The target is a NADAR domain-containing protein.

Target sequence: MNTNLGVQPMDTVRGGFTFFWRSESPFSQWHDSEFVVDAERFICAEQYMMYGKARLFGDGETAARILAARTPKEHKALGREVRGFEGALWERERERIVYEGNHAKFTQNAGLRSALLATRGTLLVEASPLDRIWGVGLSAEDPRIQDPAKWRGLNLLGKVLTRLREDLLAAA

Starting binder: QRTPEALGRLADEIIAAVERLGIAEWDDNFNPVFDPDDPSDRADLEAMRTGGTDEDFEHLRRLLRVFREMVR

Every structure described here, and every gain, loss or tie in binding, is a computational estimate rather than a measurement.

In the first step, once Asn31→Trp was introduced, the predicted interaction between binder and target weakened sharply. Asn31 sat in a binder loop, resting against the target's Trp30. The variant could not be placed on the target with confidence, so there were no new contacts to inspect. A bulky indole may simply have been too much for a spot that held a small polar side chain.

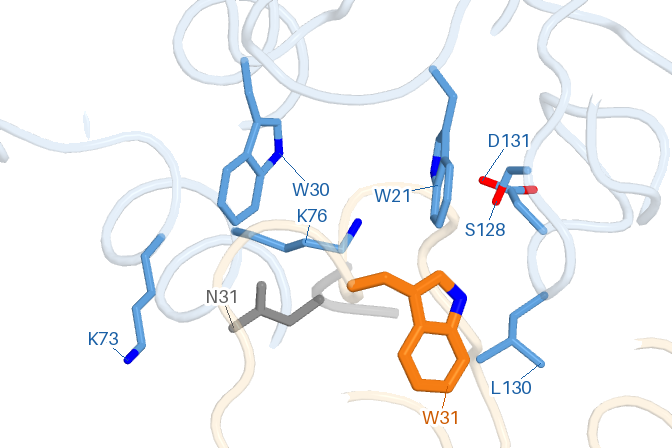
Asn31→Trp laid onto the parent's pose near the target's Trp30, with the old side chain in gray, the new one in orange and target residues in blue. Only one of the repeated predictions is pictured each time, with dashes for its possible hydrogen bonds; a bond that most other predictions lack is treated as absent in the text.

The forecast for Arg72→Phe was much weaker binding. Arg72, at the very end of the binder, had only grazed the target's Asn4 and Arg22, yet the variant had no reliable pose. Such faint contacts do not explain so large a drop.

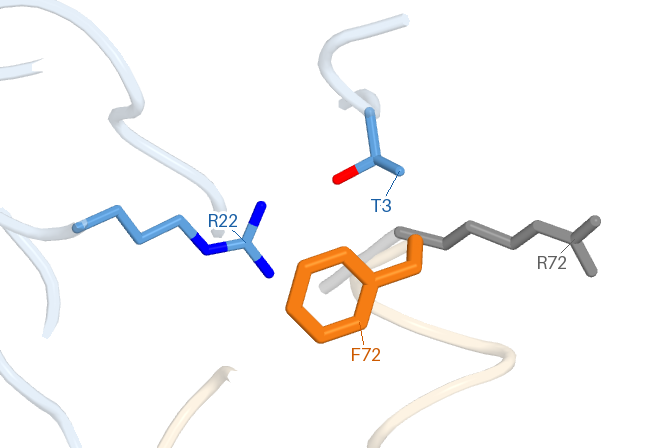
Arg72→Phe laid onto the parent's pose, beside the target's Thr3 and Arg22.

Pro4→Ser together with Met48→Tyr greatly weakened modelled binding. Pro4, in the binder's first helix, had lain against the target's Glu141 and Asp142, while Met48, in the second helix, leaned on the target's Arg80. One swap removed a compact nonpolar ring and the other replaced a flexible chain with a stiff aromatic. No dependable pose emerged, and either could have been responsible.

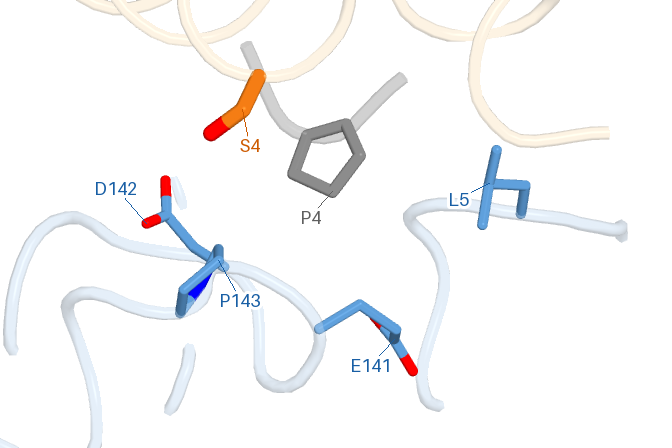
Pro4→Ser laid onto the parent's pose, near the target's Glu141, Asp142 and Pro143.

In the variant carrying Val33→Ile and Arg72→Lys, predicted recognition of the target was about equal to the parent's, and the parent was kept. Val33 had touched the target's Trp30, but neither new side chain held a steady contact. The binder's Glu25 also lost its salt bridge to the target's Lys53, and Asp28 its hydrogen bond to the target's Trp134. These contacts seemed dispensable, at least in this variant.

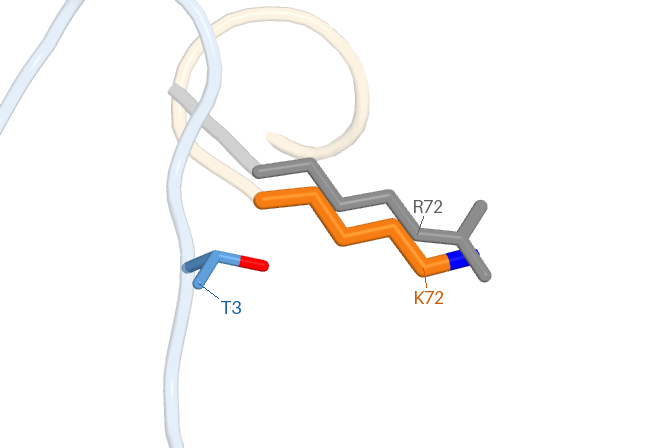
Arg72→Lys, with the target's Thr3 nearby.

With Leu7→Asn and Phe30→Leu in place, the computed interaction fell steeply. Leu7 in the first helix had covered the target's Pro129, and Phe30 in the loop had covered the neighboring Leu130. The variant found no convincing pose. Making one side chain polar and the other smaller plausibly undermined the hold on this greasy patch, though the two effects could not be separated.

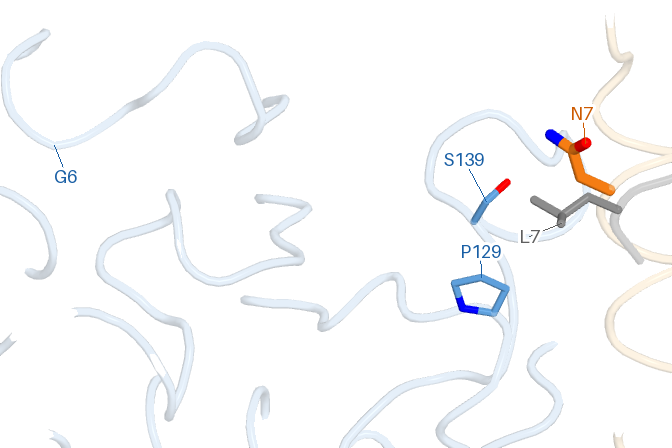
Leu7→Asn, near the target's Pro129 and Ser139.

The expectation for Glu25→Leu was a large loss of binding. This loop glutamate had formed a salt bridge with the target's Lys53 and rested on its Phe85. Leucine cannot pair with a lysine, and the variant had no trustworthy pose. Still, the same bridge had vanished harmlessly two steps earlier, so its loss was probably not the whole story.

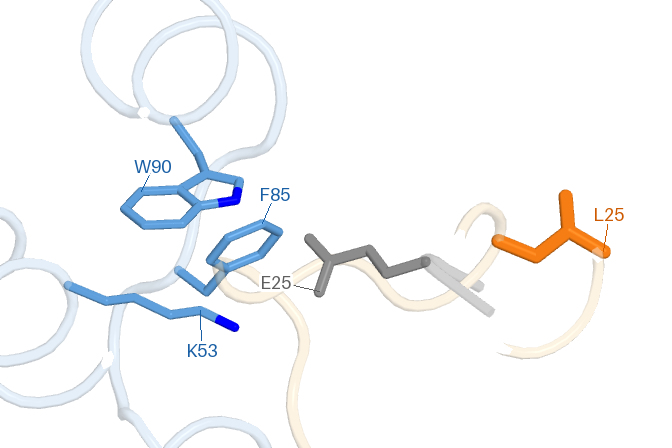
Glu25→Leu laid onto the parent's pose, among the target's Lys53, Phe85 and Trp90.

Asp28→Ile with Met70→Phe strengthened predicted binding, and this variant became the parent. Asp28 had looked well connected, with a backbone hydrogen bond to the target's Lys76, hydrogen bonds to its Trp90 and Trp134, and a salt bridge to its Arg94. Ile28 merely brushed the target's Leu130 and Asp131. In the third helix, Met70 had skimmed the target's Val7, and Phe70 made no lasting contact.

The binder also shifted on the target. Its Glu25 moved from the target's Lys53 to Ile133, ending up near the like-charged Glu91, and its Trp26 settled on the target's Phe85. The binder's Asp27 escaped an unfavorable approach to the target's Asp131. The gain may have come from this rearrangement, but neither swap could be credited alone.

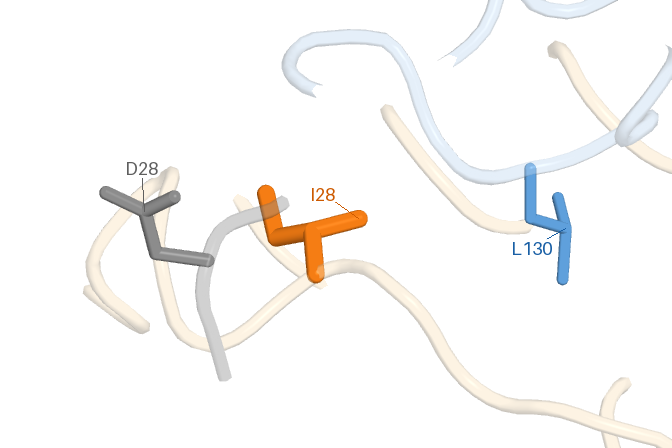
Asp28→Ile near the target's Leu130, with the old binder laid onto the new pose.

In the Ile15→Asp variant, modelled recognition was far poorer than in the parent. Ile15, in the first helix, had packed against the target's Arg132. Aspartate kept that contact and added a salt bridge, while the binder's Trp26 lost touch with the target's Gly87. The new charge pair evidently did not compensate, perhaps because aspartate is costly to shield from water and is a poor helix former.

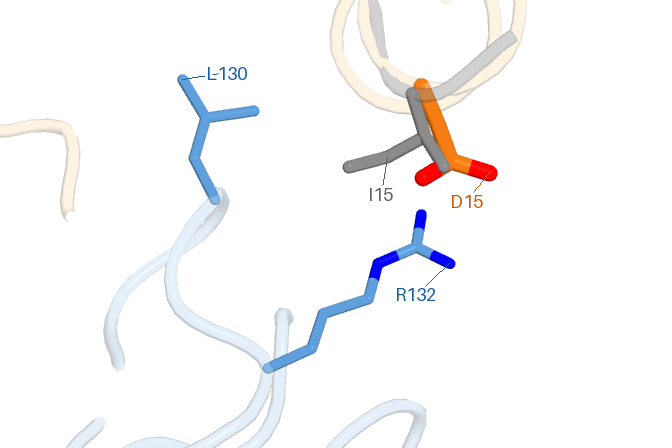
Ile15→Asp, beside the target's Leu130 and Arg132.

After Asp41→Glu, the predicted interaction persisted much as before, and the swap was not kept. Both acids reached from the second helix to form a salt bridge with the target's Lys73. The longer glutamate also lay along the lysine, while the binder's Val33 slipped off the target's Trp30. Either length of acid appeared to serve here.

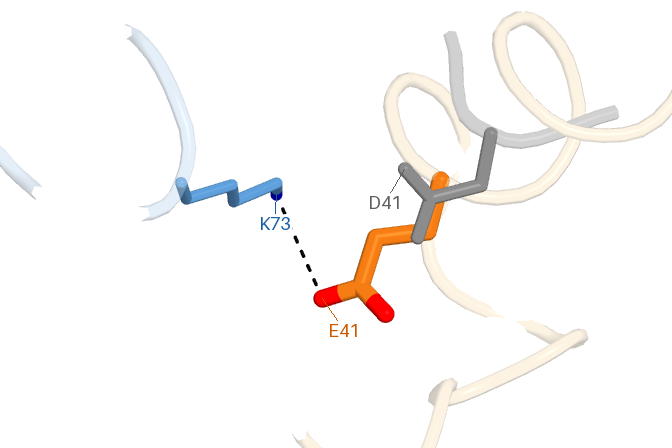
Asp41→Glu, facing the target's Lys73.

The forecast for Ile28→Val combined with Phe67→Leu was far weaker binding. Val28 brushed the target's Leu130 and Asp131 just as isoleucine had. The visible change was in the third helix, where Phe67 had packed against the target's Pro129 and Leu130 but Leu67 scarcely reached Leu130. That made position 67 the likelier cause, although this pair could not prove it.

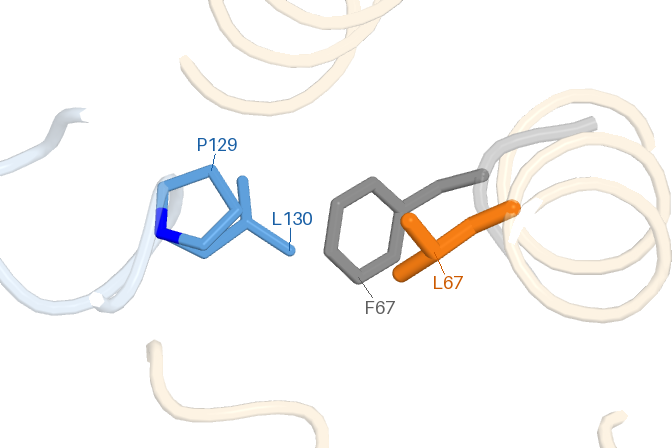
Phe67→Leu, next to the target's Pro129 and Leu130.

Glu19→Arg and Trp26→Glu together strengthened computed binding, and both were carried forward. Glu19 had made no steady contact, and Arg19 sat close to the target's Arg132, a pairing that should repel. Trp26 had rested on the target's Phe85 and Gly87, whereas Glu26 only grazed its Lys76, Phe85 and Ile133. The binder's Glu25 did lose its awkward closeness to the target's Glu91, which may have helped. Otherwise the contacts offered little explanation.

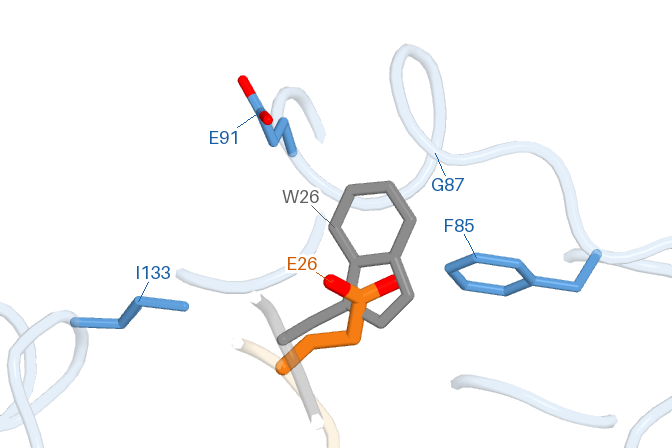
Trp26→Glu, near the target's Phe85, Gly87, Glu91 and Ile133.

In the Val18→Ala variant, predicted recognition improved over the parent, and the swap was kept. Neither side chain made steady contact with the target, but the binder's loop adjusted. Asn29 gained a hydrogen bond to the target's Lys76, Asn31 returned to the target's Trp30, and Pro32 moved from that tryptophan to the target's Trp21. A smaller residue in the first helix may have let the loop settle differently.

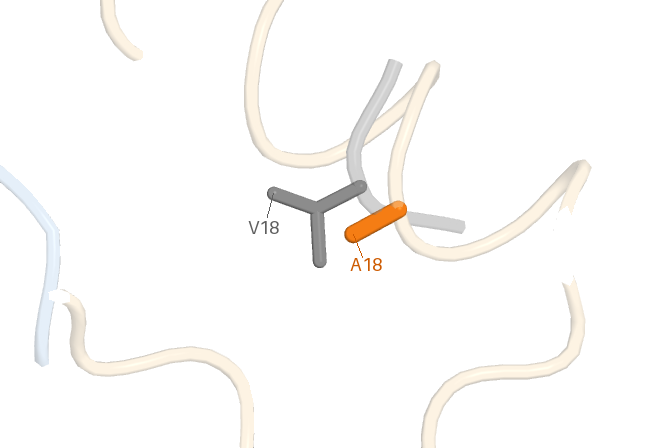
Val18→Ala, with no target residue close enough to be drawn.

Once Pro4→Leu and Phe67→Leu were introduced, the modelled interaction weakened drastically. Leu4 kept proline's contact with the target's Glu141 but not with Asp142. Phe67 had spanned the target's Trp21, Pro129 and Leu130, while Leu67 reached only Leu130. The binder's Phe30 also came off the target's Leu130, and Val71 off its Trp21, suggesting that the whole hydrophobic cluster had loosened.

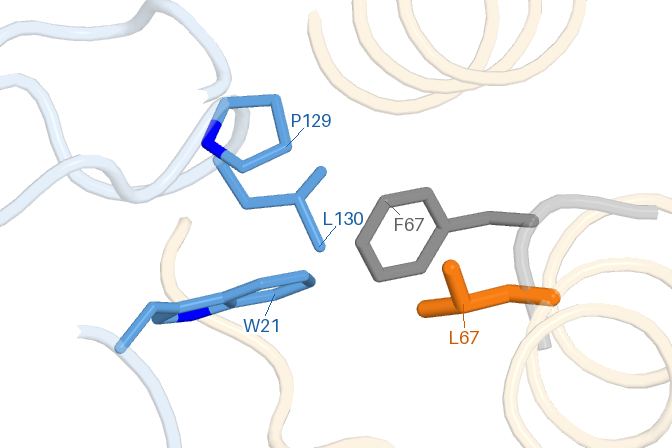
Phe67→Leu, among the target's Trp21, Pro129 and Leu130.

Arg42→Lys was expected to leave binding essentially unchanged, and the parent stayed. Neither residue made steady contact with the target from this spot in the second helix, and the swap preserved the positive charge.

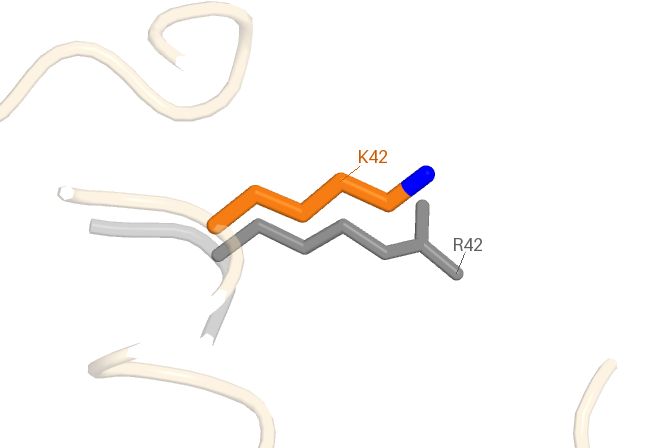
Arg42→Lys, with no target residue near enough to appear.

Phe67→Leu on its own severely weakened predicted binding. Leucine gave up the target's Trp21 and Pro129 and hardly touched its Leu130, and the binder's Phe30 again lost Leu130 too. A new contact from the binder's Ala11 to that leucine did not rescue the variant. This swap was therefore harmful enough by itself to account for both earlier paired losses. The broad aromatic ring seemed to bridge a surface that leucine could not cover.

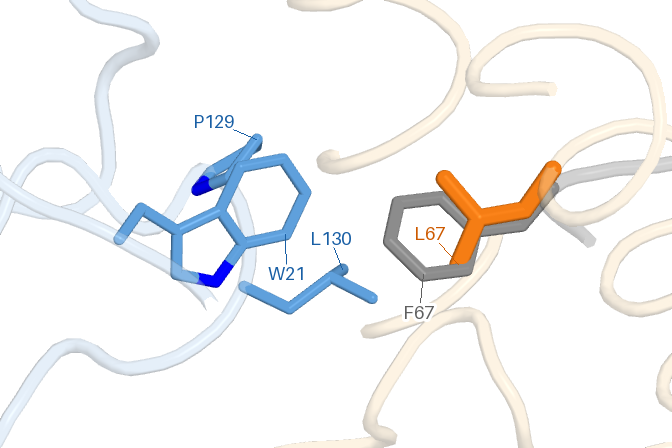
Phe67→Leu as a single swap, with the target's Trp21, Pro129 and Leu130.

In the Val33→Asn variant, computed recognition was better than in the parent, which it replaced. Valine had packed on the target's Trp30, while asparagine held no steady contact. The gains appeared elsewhere: the binder's Pro32 met the target's Arg22, and the target's Lys73 gained a hydrogen bond from Ser40 and a salt bridge from Asp44. A polar residue in the loop may have helped the second helix sit more snugly against that lysine.

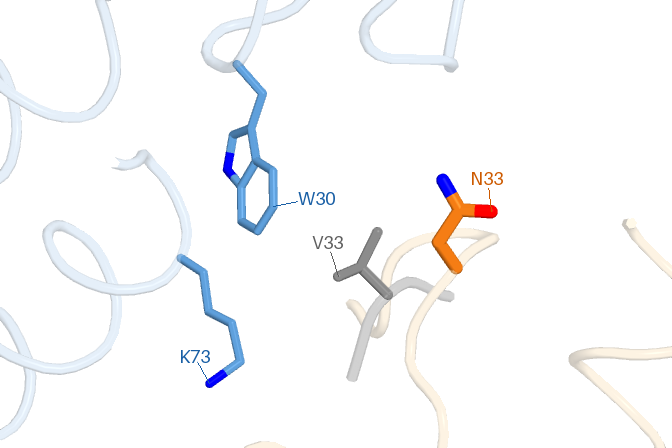
Val33→Asn, with the target's Trp30 and Lys73.

With Glu26→Trp and Pro32→Trp, the predicted interaction stayed about the same, so the parent was retained. Glu26 had by now formed a salt bridge with the target's Lys53 and a hydrogen bond with its Trp90, which tryptophan traded for packing on Phe85 and Gly87. Trp32 kept proline's contacts with the target's Trp21 and Arg22 and extended to Ser23 and Trp30. However, the binder's Ser40 and Asp44 let go of the target's Lys73. The added packing and lost polar contacts may have cancelled out.

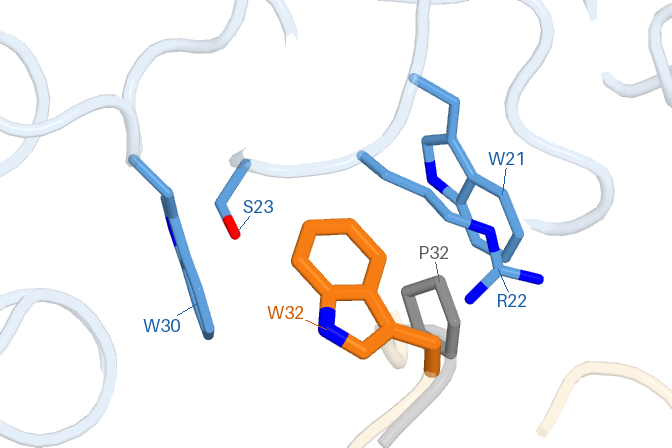
Pro32→Trp, against the target's Trp21, Arg22, Ser23 and Trp30.

The best design overall was thus the one from the Val33→Asn step, which also carried Val18→Ala, Glu19→Arg, Trp26→Glu, Asp28→Ile and Met70→Phe. It had a confidently modelled interface and was predicted to bind far better than the starting binder.

Final binder: QRTPEALGRLADEIIAAARRLGIAEEDINFNPNFDPDDPSDRADLEAMRTGGTDEDFEHLRRLLRVFREFVR

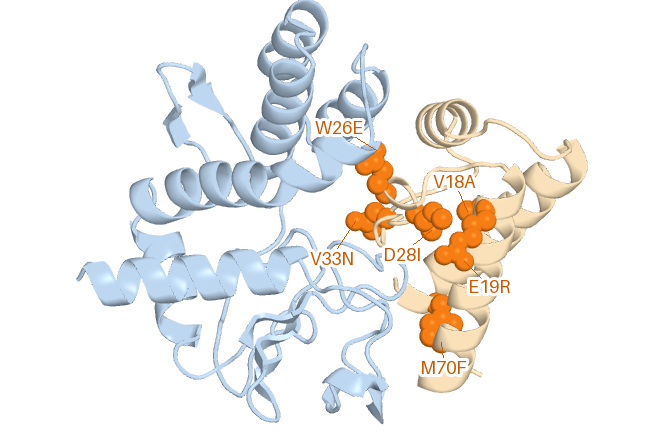
The whole final complex, with the target in pale blue, the binder in pale orange and the side chains that differ from the start as orange spheres.

For this target, the predictions favor a binder that covers the hydrophobic patch formed by its Trp21, Pro129 and Leu130. The clearest requirement is a broad aromatic side chain at binder position 67, supported by nonpolar Leu7, Ile14, Phe30 and Val71. Around that core, they favor acids at binder positions 41 and 44 and a hydrogen-bonding Ser40, facing the target's Lys73 and Arg80. In the best model, the binder's Asp12 paired with the target's Arg132 and Arg152, Glu26 with its Lys53, and Asn29 with its Lys76, though these were not tested singly. Alanine at binder position 18 and asparagine at 33 were each preferred to valine, without any steady contact of their own.

The predictions argue against leucine at binder positions 25 and 67, tryptophan at 31 and phenylalanine at 72. They also favor keeping the nonpolar Ile15 over an aspartate, even though the aspartate offered a salt bridge.